Nanobody mutations against a NosL family protein

The target, a NosL family protein from a Syntrophobacteraceae bacterium: MRPAETRERKEGMTRALLCTGLTIWLLLQSLTSSAQMQDDIKRQPTCLYCGMDRKNFAHSRMLVHHKDGKLVGVCSIFCAAKEYIRNLDDVPSSIRVADYNSKKLINAITSYWVMGGSKSGVMTNRAKWAFEKKKDAIDFIHAYGGEIMDFNSVMKASYEDVYDDMRVLKQLRLEHSRVLHDDSSRDSRKIARTKRLHFP

The starting nanobody, numbered sequentially like the target: QVQLVEYGGGSVQAGGYLRLSCVASGSSIIFYNMGWYRQAPGKERELVASITVTRYTYYADSVKGRFTISRDNAKNTVYLQMNSLKPEDTAVYYCAAFSYSPGGTSYWGQGTQVTVSS

The predicted pose of the binder on its target:
Amino acid sequence: MRPAETRERKEGMTRALLCTGLTIWLLLQSLTSSAQMQDDIKRQPTCLYCGMDRKNFAHSRMLVHHKDGKLVGVCSIFCAAKEYIRNLDDVPSSIRVADYNSKKLINAITSYWVMGGSKSGVMTNRAKWAFEKKKDAIDFIHAYGGEIMDFNSVMKASYEDVYDDMRVLKQLRLEHSRVLHDDSSRDSRKIARTKRLHFP
Amino acid sequence: QVQLVEYGGGSVQAGGYLRLSCVASGSSIIFYNMGWYRQAPGKERELVASITVTRYTYYADSVKGRFTISRDNAKNTVYLQMNSLKPEDTAVYYCAAFSYSPGGTSYWGQGTQVTVSS
């Protein structure tokens, strides 16, 4: 017959092993969750459209999921709008955005968005930030300004920002072409005039 | 392909000023979003400031209000005006150009040392 102390010690060890196993399991779950939250940055460290670090823009970054399994990482909703424009025939299966505060990827469509305020926008003057919780969006507005918007409204604003950018880019490209053309025409006239002067 | 060369690095005391220049060649910077990055010893490279082709600017919180990025397309040059310098700003500063084409290549300068002493 085993002594009562030995039986209590055996039961205490069994409970300690179960508690230790549960604690290790919870720690492994926590480590796995943290790795998943950062995995998109490791897989796509730079924005597809602007080339900037998605780690530095972790607070605004987005991940666009296409139905064929393709994942596109971008720095902000501005570049997500470029992805939508480029792929009109490929409606994304989902789109995720970082919560501004926690940097955890959340559902962009159901998020509380804030447009404007004093924090610098990413690729655009009209900053756009996502929050999982409405209270966090309201707290941001109290600290930094802006207004709360739904996803459709911020996406419309993002398309407008991209459109404005494209108009300026087209203008710059046209002016660059004119400078090259005018320089080439002046050089051709200069050469022709020089040849005429060399004729006796 | 664009080639980038940084100028204007050096040593300065805390509270001082430096202006970095990034001169581009081989292509016009009108085709690129531009940025300044820095890397201190033992640290990861970090974005300091960026400026789009349309002149929208971004600044890291650590430099906002002290640093100003600008671009001069006619001179094919990007600048970083650094005011109220702190020892924490000590790093190698890199200019970068980012093509706005999907999957486009980034281009990097060789870097210039900035040292801010107490």
């Amino acid at each position: 017959m085993r002594p009562a102390e030995t039986r209590e010690r055996k039961e205490g060890m069994t409970r300690a092993l179960l508690c230790t196993g549960l604690t290790i399991w919870l720690l492994l779950q926590s480590l796995t969750s943290s790795a998943q939250m950062q995995d998109d940055i490791k897989r796509q460290p730079t924005c597809l459209y602007c080339g900037m670090d998605r780690k530095n823009f972790a607070h605004s970054r987005m991940l666009v999921h296409h139905k064929d399994g393709k994942l596109v990482g971008v720095c902000s909703i501005f570049c997500a709008a470029k992805e939508y424009i480029r792929n009109l025939d490929d409606v994304p299966s989902s789109i995720r955005v970082a919560d501004y505060n926690s940097k955890k990827l959340i559902n962009a469509i159901t998020s509380y968005w804030v447009m404007g305020g004093s924090k610098s926008g990413v690729m655009t003057n009209r900053a756009k930030w996502a929050f999982e919780k409405k209270k966090d969006a309201i707290d941001f507005i109290h600290a930094y300004g802006g207004e709360i918007m739904d996803f459709n409204s911020v996406m419309k604003a993002s398309y407008e920002d991209v459109y404005d950018d494209m108009r300026v880019l087209k203008q710059l490209r046209l002016e660059h072409s004119r400078v090259l053309h005018d320089d080439s025409s002046r050089d051709s006239r200069k050469i022709a005039r020089t040849k005429r002067l060399h004729f006796p | 392909q664009v080639q980038l060369v940084e100028y204007g690095g050096g040593s300065v005391q805390a509270g001082g000023y430096l202006r970095l220049s990034c001169v581009a060649s081989g292509s016009s910077i009108i085709f690129y979003n531009m940025g300044w990055y820095r890397q201190a010893p033992g640290k990861e490279r970090e974005l300091v400031a960026s400026i789009t082709v349309t002149r929208y600017t971004y600044y890291a919180d650590s430099v906002k209000g002290r640093f100003t990025i600008s671009r001069d397309n006619a001179k094919n040059t990007v600048y970083l005006q650094m005011n109220s310098l702190k020892p924490e700003d000590t790093a190698v500063y890199y200019c970068a150009a980012f093509s706005y084409s999907p999957g486009g290549t980034s281009y990097w300068g060789q870097g210039t040392q900035v040292t801010v002493s107490s």

All structures and outcomes here come from computer predictions, not from experiments.

What do S28G+V53K, in CDR1 and CDR2, do to the starting nanobody? Prediction: The mutant ranks lower. Val53 packs against the target's Leu169, whereas lysine only grazes Leu169 and Leu172, and Gly28 gives up a faint contact with target His176. A charged side chain may suit these helical leucines poorly.

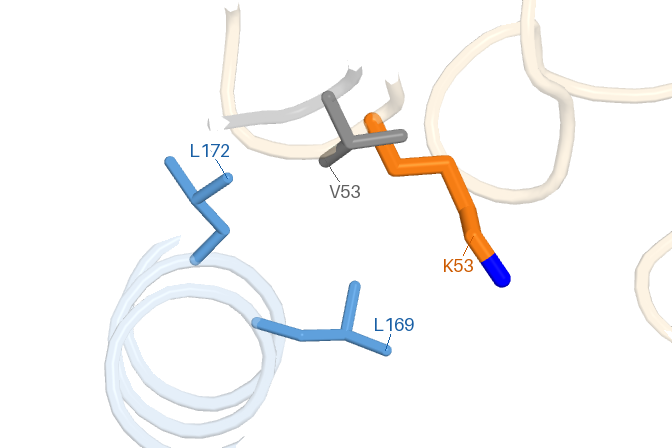
V53K beside target Leu169 and Leu172, with the old side chain gray, the new one orange and target residues blue. Only one of the repeated predictions is pictured each time, with dashes for its possible hydrogen bonds; the discussion ignores those that don't recur across predictions.

How does T52R+Y58K in CDR2 compare with the starting sequence? Prediction: It ranks far lower. In the parent sequence, Thr52 rests on the target's Met123, and Tyr58 on its Phe57 and Ser120. The mutant cannot be placed with confidence, perhaps because long, charged side chains disrupt this largely nonpolar packing.

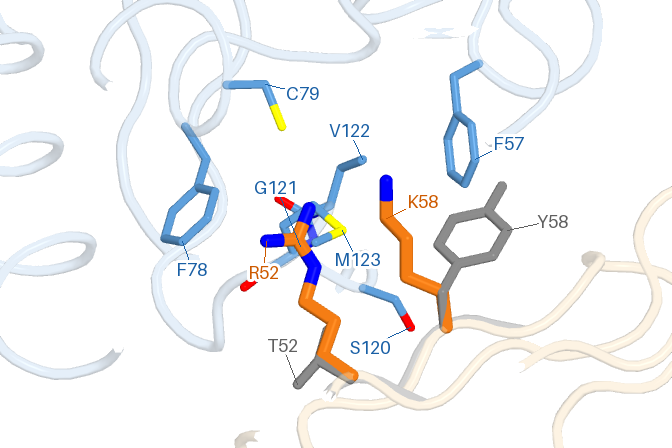
T52R+Y58K laid onto the parent's pose, near target Phe57, Ser120 and Met123.

What happens with F98K+S101R in CDR3? Prediction: This mutant ranks higher and becomes the parent sequence. Phe98 lies against target Gly51 and Met52; lysine loses Met52 but adds a hydrogen bond to the Gly51 backbone and a salt bridge to target Asp53. Arg101, like the serine it replaces, only skims the target's Leu48 loop. The new polar contacts may help, but either mutation could be responsible.

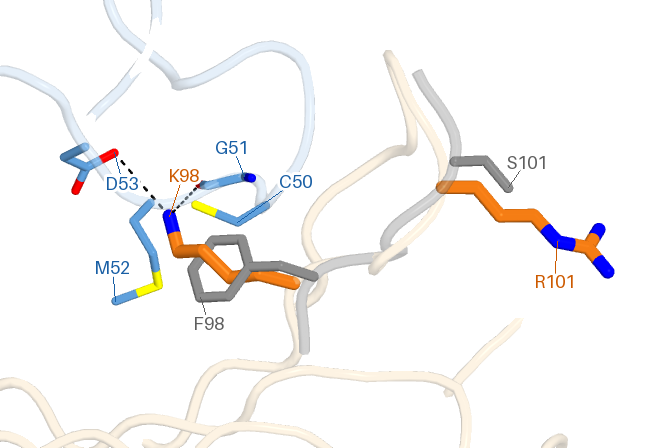
F98K+S101R, with target Gly51, Met52 and Asp53.

Where does S28H+T54I, in CDR1 and CDR2, place? Prediction: It ranks below the parent sequence. His28 makes fuller contact with target His176, and Ile54 still packs against target Asp165, Val168 and Leu169. Isoleucine, however, lacks the hydroxyl with which Thr54 hydrogen-bonds to Asp165, a plausible cost.

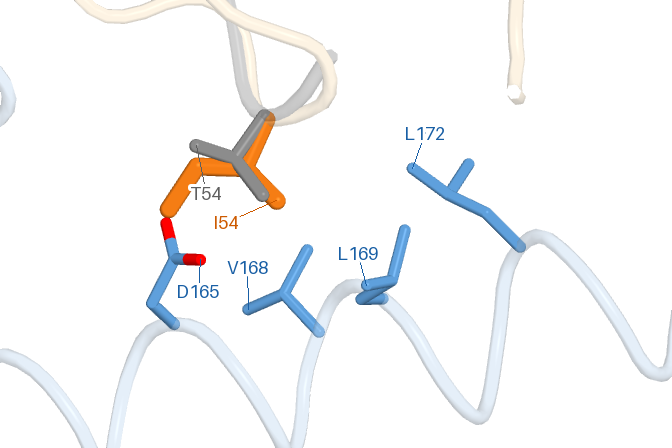
T54I beside target Asp165, Val168 and Leu169.

What follows from K98F+P102G in CDR3? Prediction: The pair ranks lower. Phe98 keeps contact with target Gly51 but cannot form lysine's hydrogen bond or salt bridge. Pro102 sits against target Leu48, Tyr49 and Arg86, while glycine merely brushes the first two. Losing proline's packing and rigidity may matter, though neither mutation is isolated.

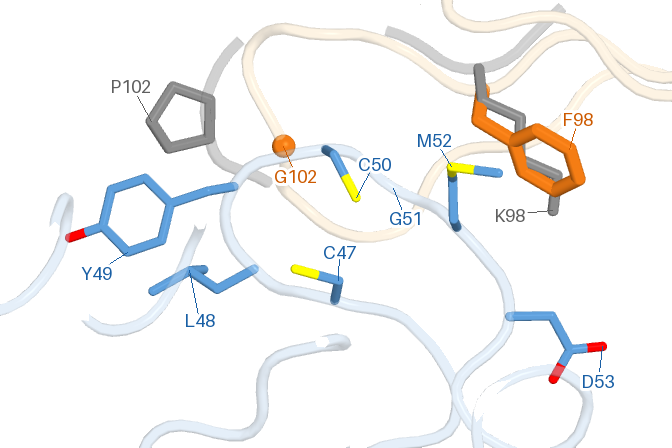
K98F+P102G along the target stretch from Cys47 to Asp53.

How does CDR3 respond to Y100R+G103M? Prediction: The result ranks lower than the parent sequence. Tyr100 hydrogen-bonds to target Lys82 and Asp165; arginine forms a salt bridge with Asp165 but brings positive charge close to Lys82. Met103 packs on target Leu48 without glycine's backbone hydrogen bond to it. Repulsion, the missing bond or both could be the cause.

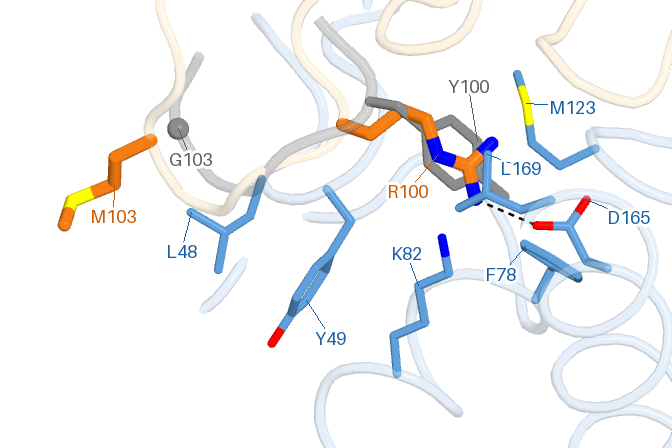
Y100R+G103M, with target Leu48, Lys82 and Asp165.

What is the effect of K98V+R101L in CDR3? Prediction: This mutant ranks much lower. Val98 still meets target Gly51, but the hydrogen bond there and the salt bridge to target Asp53 disappear. Position 101 has only glancing contacts before and after, so its part is unclear. Removing both positive charges may contribute.

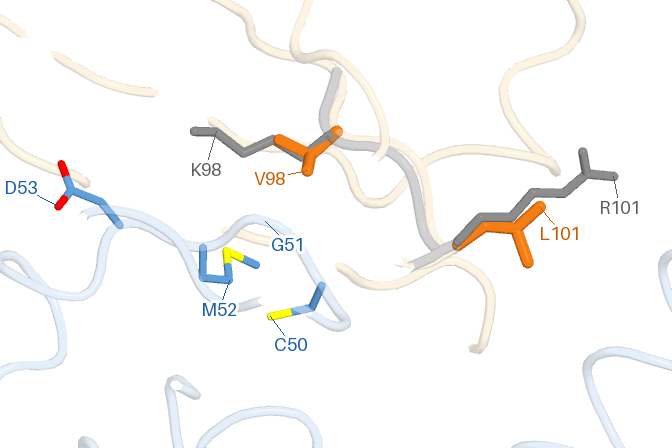
K98V+R101L, with target Gly51, Met52 and Asp53.

What about S28A+Y56F, in CDR1 and CDR2? Prediction: It ranks about level with the parent sequence, which is retained. Ala28 grazes target His176 as serine does. Phe56 loses tyrosine's hydrogen bond to the target's Gly121 backbone and its contact with Asn125, but lies along Gly121 through Thr124. The ring appears to matter more than its hydroxyl.

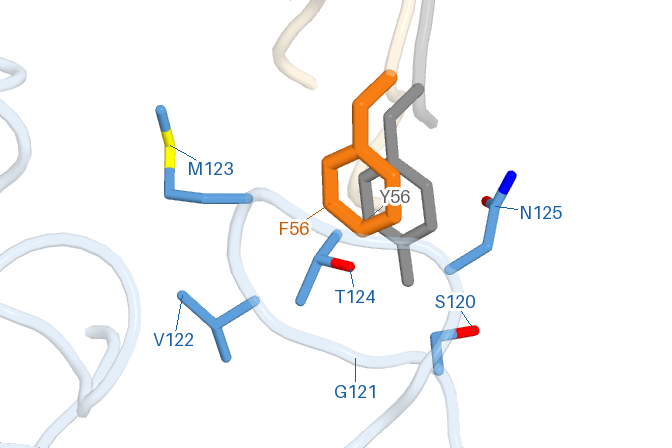
Y56F against the target loop from Ser120 to Asn125.

How does V53W+Y100M, in CDR2 and CDR3, fare? Prediction: It ranks lower. Trp53 extends valine's Leu169 contact to target Asp165, Val168 and Leu172, but the binder's Thr54 loses its hydrogen bond to Asp165. Met100 drops tyrosine's hydrogen bonds and only brushes target Tyr49. The bulky tryptophan may be crowding its neighbor.

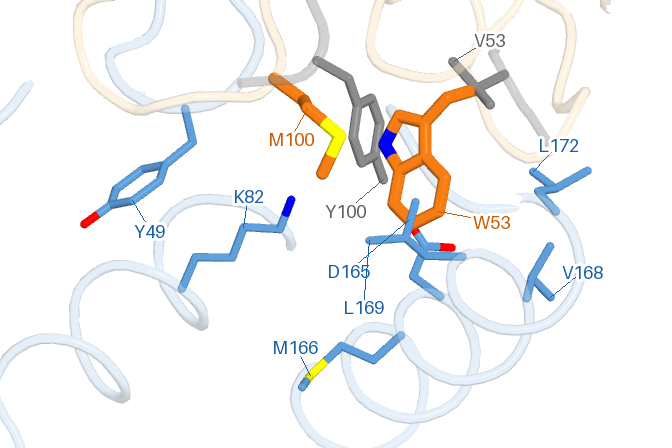
V53W+Y100M, with target Tyr49, Lys82, Asp165 and Leu169.

What do G103A+S106G in CDR3 bring? Prediction: A mutant that ranks lower. Ala103 preserves the backbone hydrogen bond to target Leu48, and Gly106 loses only a light touch on target Gly51. These contacts explain little; altered loop flexibility is one possibility.

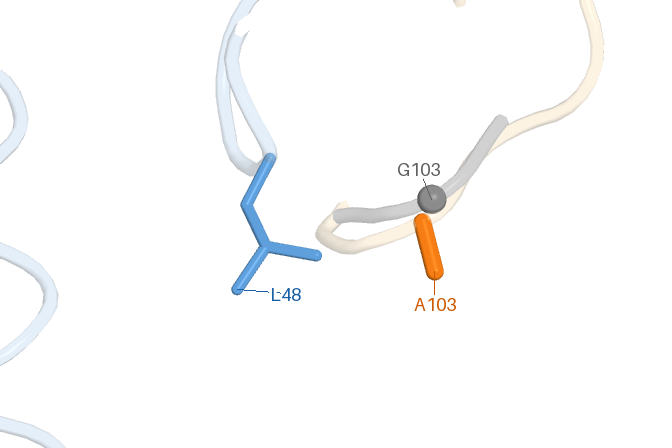
G103A next to target Leu48.

Where does T54S+S106G, in CDR2 and CDR3, land? Prediction: It too ranks beneath the parent sequence. Ser54 keeps the hydrogen bond to target Asp165 and contact with Val168, but loses packing on Asp165 and Leu169. Threonine's methyl group may therefore count, although Gly106, again out of steady contact, could account for the drop.

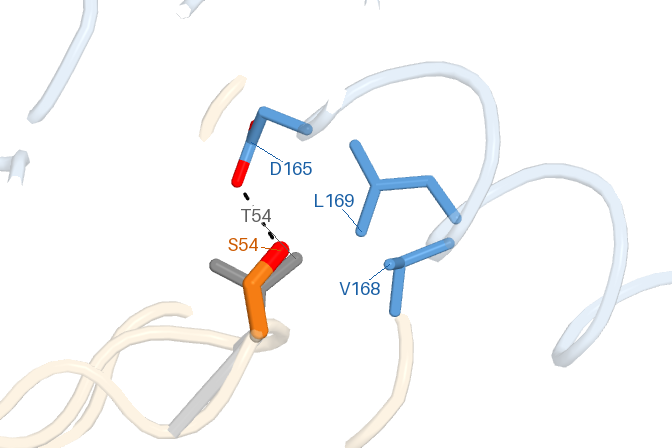
T54S beside target Asp165, Val168 and Leu169.

What comes of Y56L+G103W, in CDR2 and CDR3? Prediction: The mutant ranks far lower. Its placement on the target is uncertain, so new contacts cannot be read. Leucine removes the flat ring lying on the target's Gly121 to Asn125 loop, and tryptophan adds bulk where glycine's backbone bonds to target Leu48. Either might upset the fit.

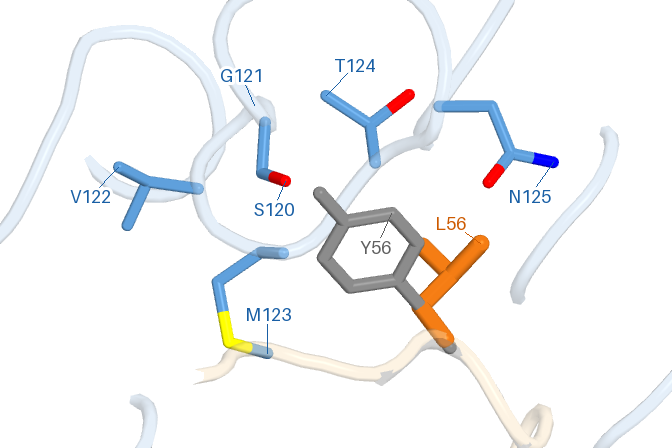
Y56L laid onto the parent's pose, by target Ser120 to Asn125.

How does V53Y+Y100E, in CDR2 and CDR3, compare? Prediction: It ranks lower. Tyr53 keeps the target's Leu169 contact and hydrogen-bonds to Asp165, while the binder's Thr54 loses its own bond there. Glu100 trades tyrosine's hydrogen bonds for a salt bridge to target Arg173, and the binder's Asn33 loses a bond to the target's Cys50 backbone. The new contacts apparently do not repay those displaced.

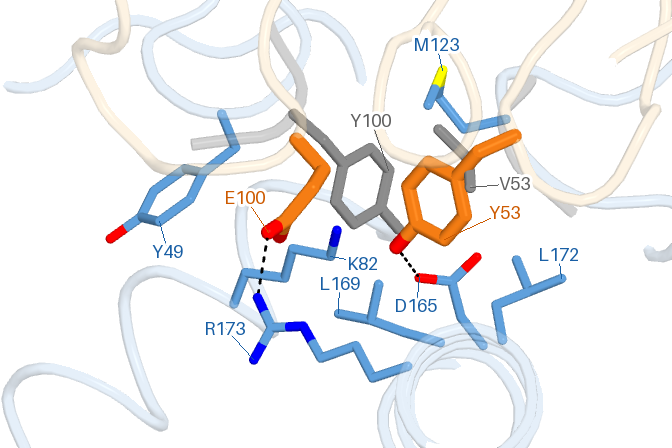
V53Y+Y100E, with target Lys82, Asp165, Leu169 and Arg173.

What happens with R55G+Y56H in CDR2? Prediction: The mutant ranks higher and is carried forward as the parent sequence. His56 leaves target Gly121 but still packs along Met123 to Asn125, and now hydrogen-bonds to Asn125 and Asp165. Elsewhere, the binder's Tyr59 and Lys64 gain bonds to target Ser120 and Ser118, while Lys98 loses its Gly51 bond. Histidine's polar ring plausibly helps by linking loop and helix. Position 55 has no steady contact either way, but glycine could help indirectly.

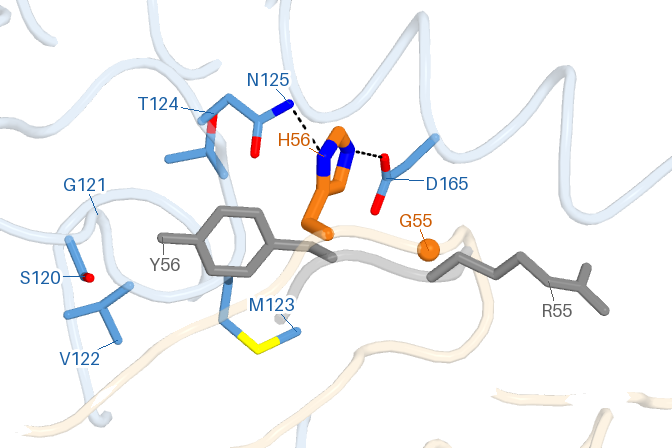
R55G+Y56H, with target Met123, Thr124, Asn125 and Asp165.

What do K98F+Y100N in CDR3 do on this background? Prediction: They rank higher, giving a new parent sequence. Phe98 packs on target Gly51 and Met52 without lysine's salt bridge to Asp53, and the binder's Ser50 gains contact with Met52. Asn100 replaces tyrosine's bond to target Lys82 and packing on Leu169 with light touches. The contacts do not clearly explain the gain, but the salt bridge is evidently dispensable here.

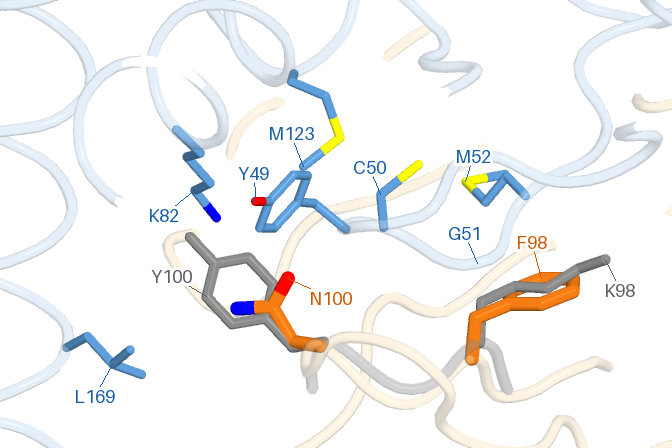
K98F+Y100N, with target Gly51, Met52, Lys82 and Leu169.

How does S50V+F98L, in CDR2 and CDR3, turn out? Prediction: It ranks lower. Val50 meets target Met52 as serine does, but Leu98 retains only Gly51, and the framework's Leu47 also loses Met52. Thinner packing around that methionine is a likely reason.

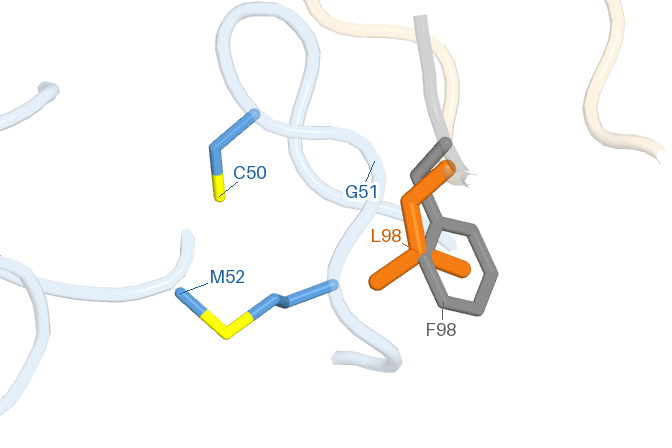
F98L beside target Cys50, Gly51 and Met52.

What results from T52V+P102G, in CDR2 and CDR3? Prediction: This mutant ranks lower than the parent sequence. Val52 keeps threonine's packing on target Met123, though the binder's Val53 slips off target Leu169. Gly102 gains a backbone hydrogen bond to target Tyr49 but loses proline's packing on Leu48, Tyr49 and Arg86, which may be worth more.

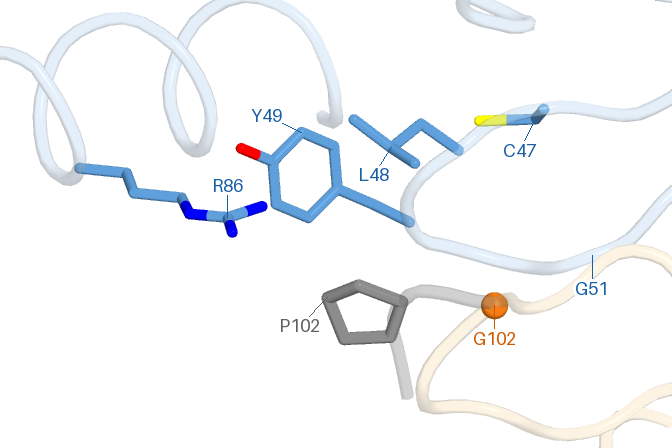
P102G, with target Leu48, Tyr49 and Arg86.

The best design carries R55G+Y56H+Y100N+S101R, with Phe98 restored. It ranks far higher than the start, and its interface is predicted with confidence.

Its sequence: QVQLVEYGGGSVQAGGYLRLSCVASGSSIIFYNMGWYRQAPGKERELVASITVTGHTYYADSVKGRFTISRDNAKNTVYLQMNSLKPEDTAVYYCAAFSNRPGGTSYWGQGTQVTVSS

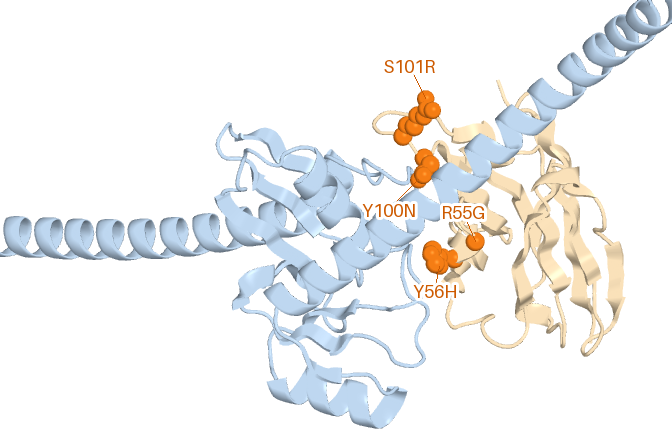
The final complex, with the target pale blue, the binder pale orange and side chains that differ from the start as orange spheres.

Because the mutations come in pairs, preferences at single positions are inferences. Against the target helix bearing Asp165 and Leu169, the predictions favor compact, nonpolar Val53 and a Thr54 that both packs and hydrogen-bonds. They favor a ring at binder position 56, especially histidine reaching target Asn125 and Asp165, with Thr52 on target Met123 and Tyr58 on target Phe57.

On the target's Leu48 to Met52 loop, the predictions favor Pro102, Gly103 and either Phe98 or Lys98, depending on the background. Asn100 and Arg101 accompany gains without strong contacts of their own. Ile30 and Phe31 on target Arg173 and His176, and framework salt bridges from Glu44 and Asp61 to target Lys55 and Lys119, also support the modelled interface but are untested.

The predictions argue against long, charged side chains at binder positions 52, 53 and 58, large rings at 53, valine or leucine at 98, and bulk at 103. An added contact is a poor guide when it displaces the packing and hydrogen bonds already there.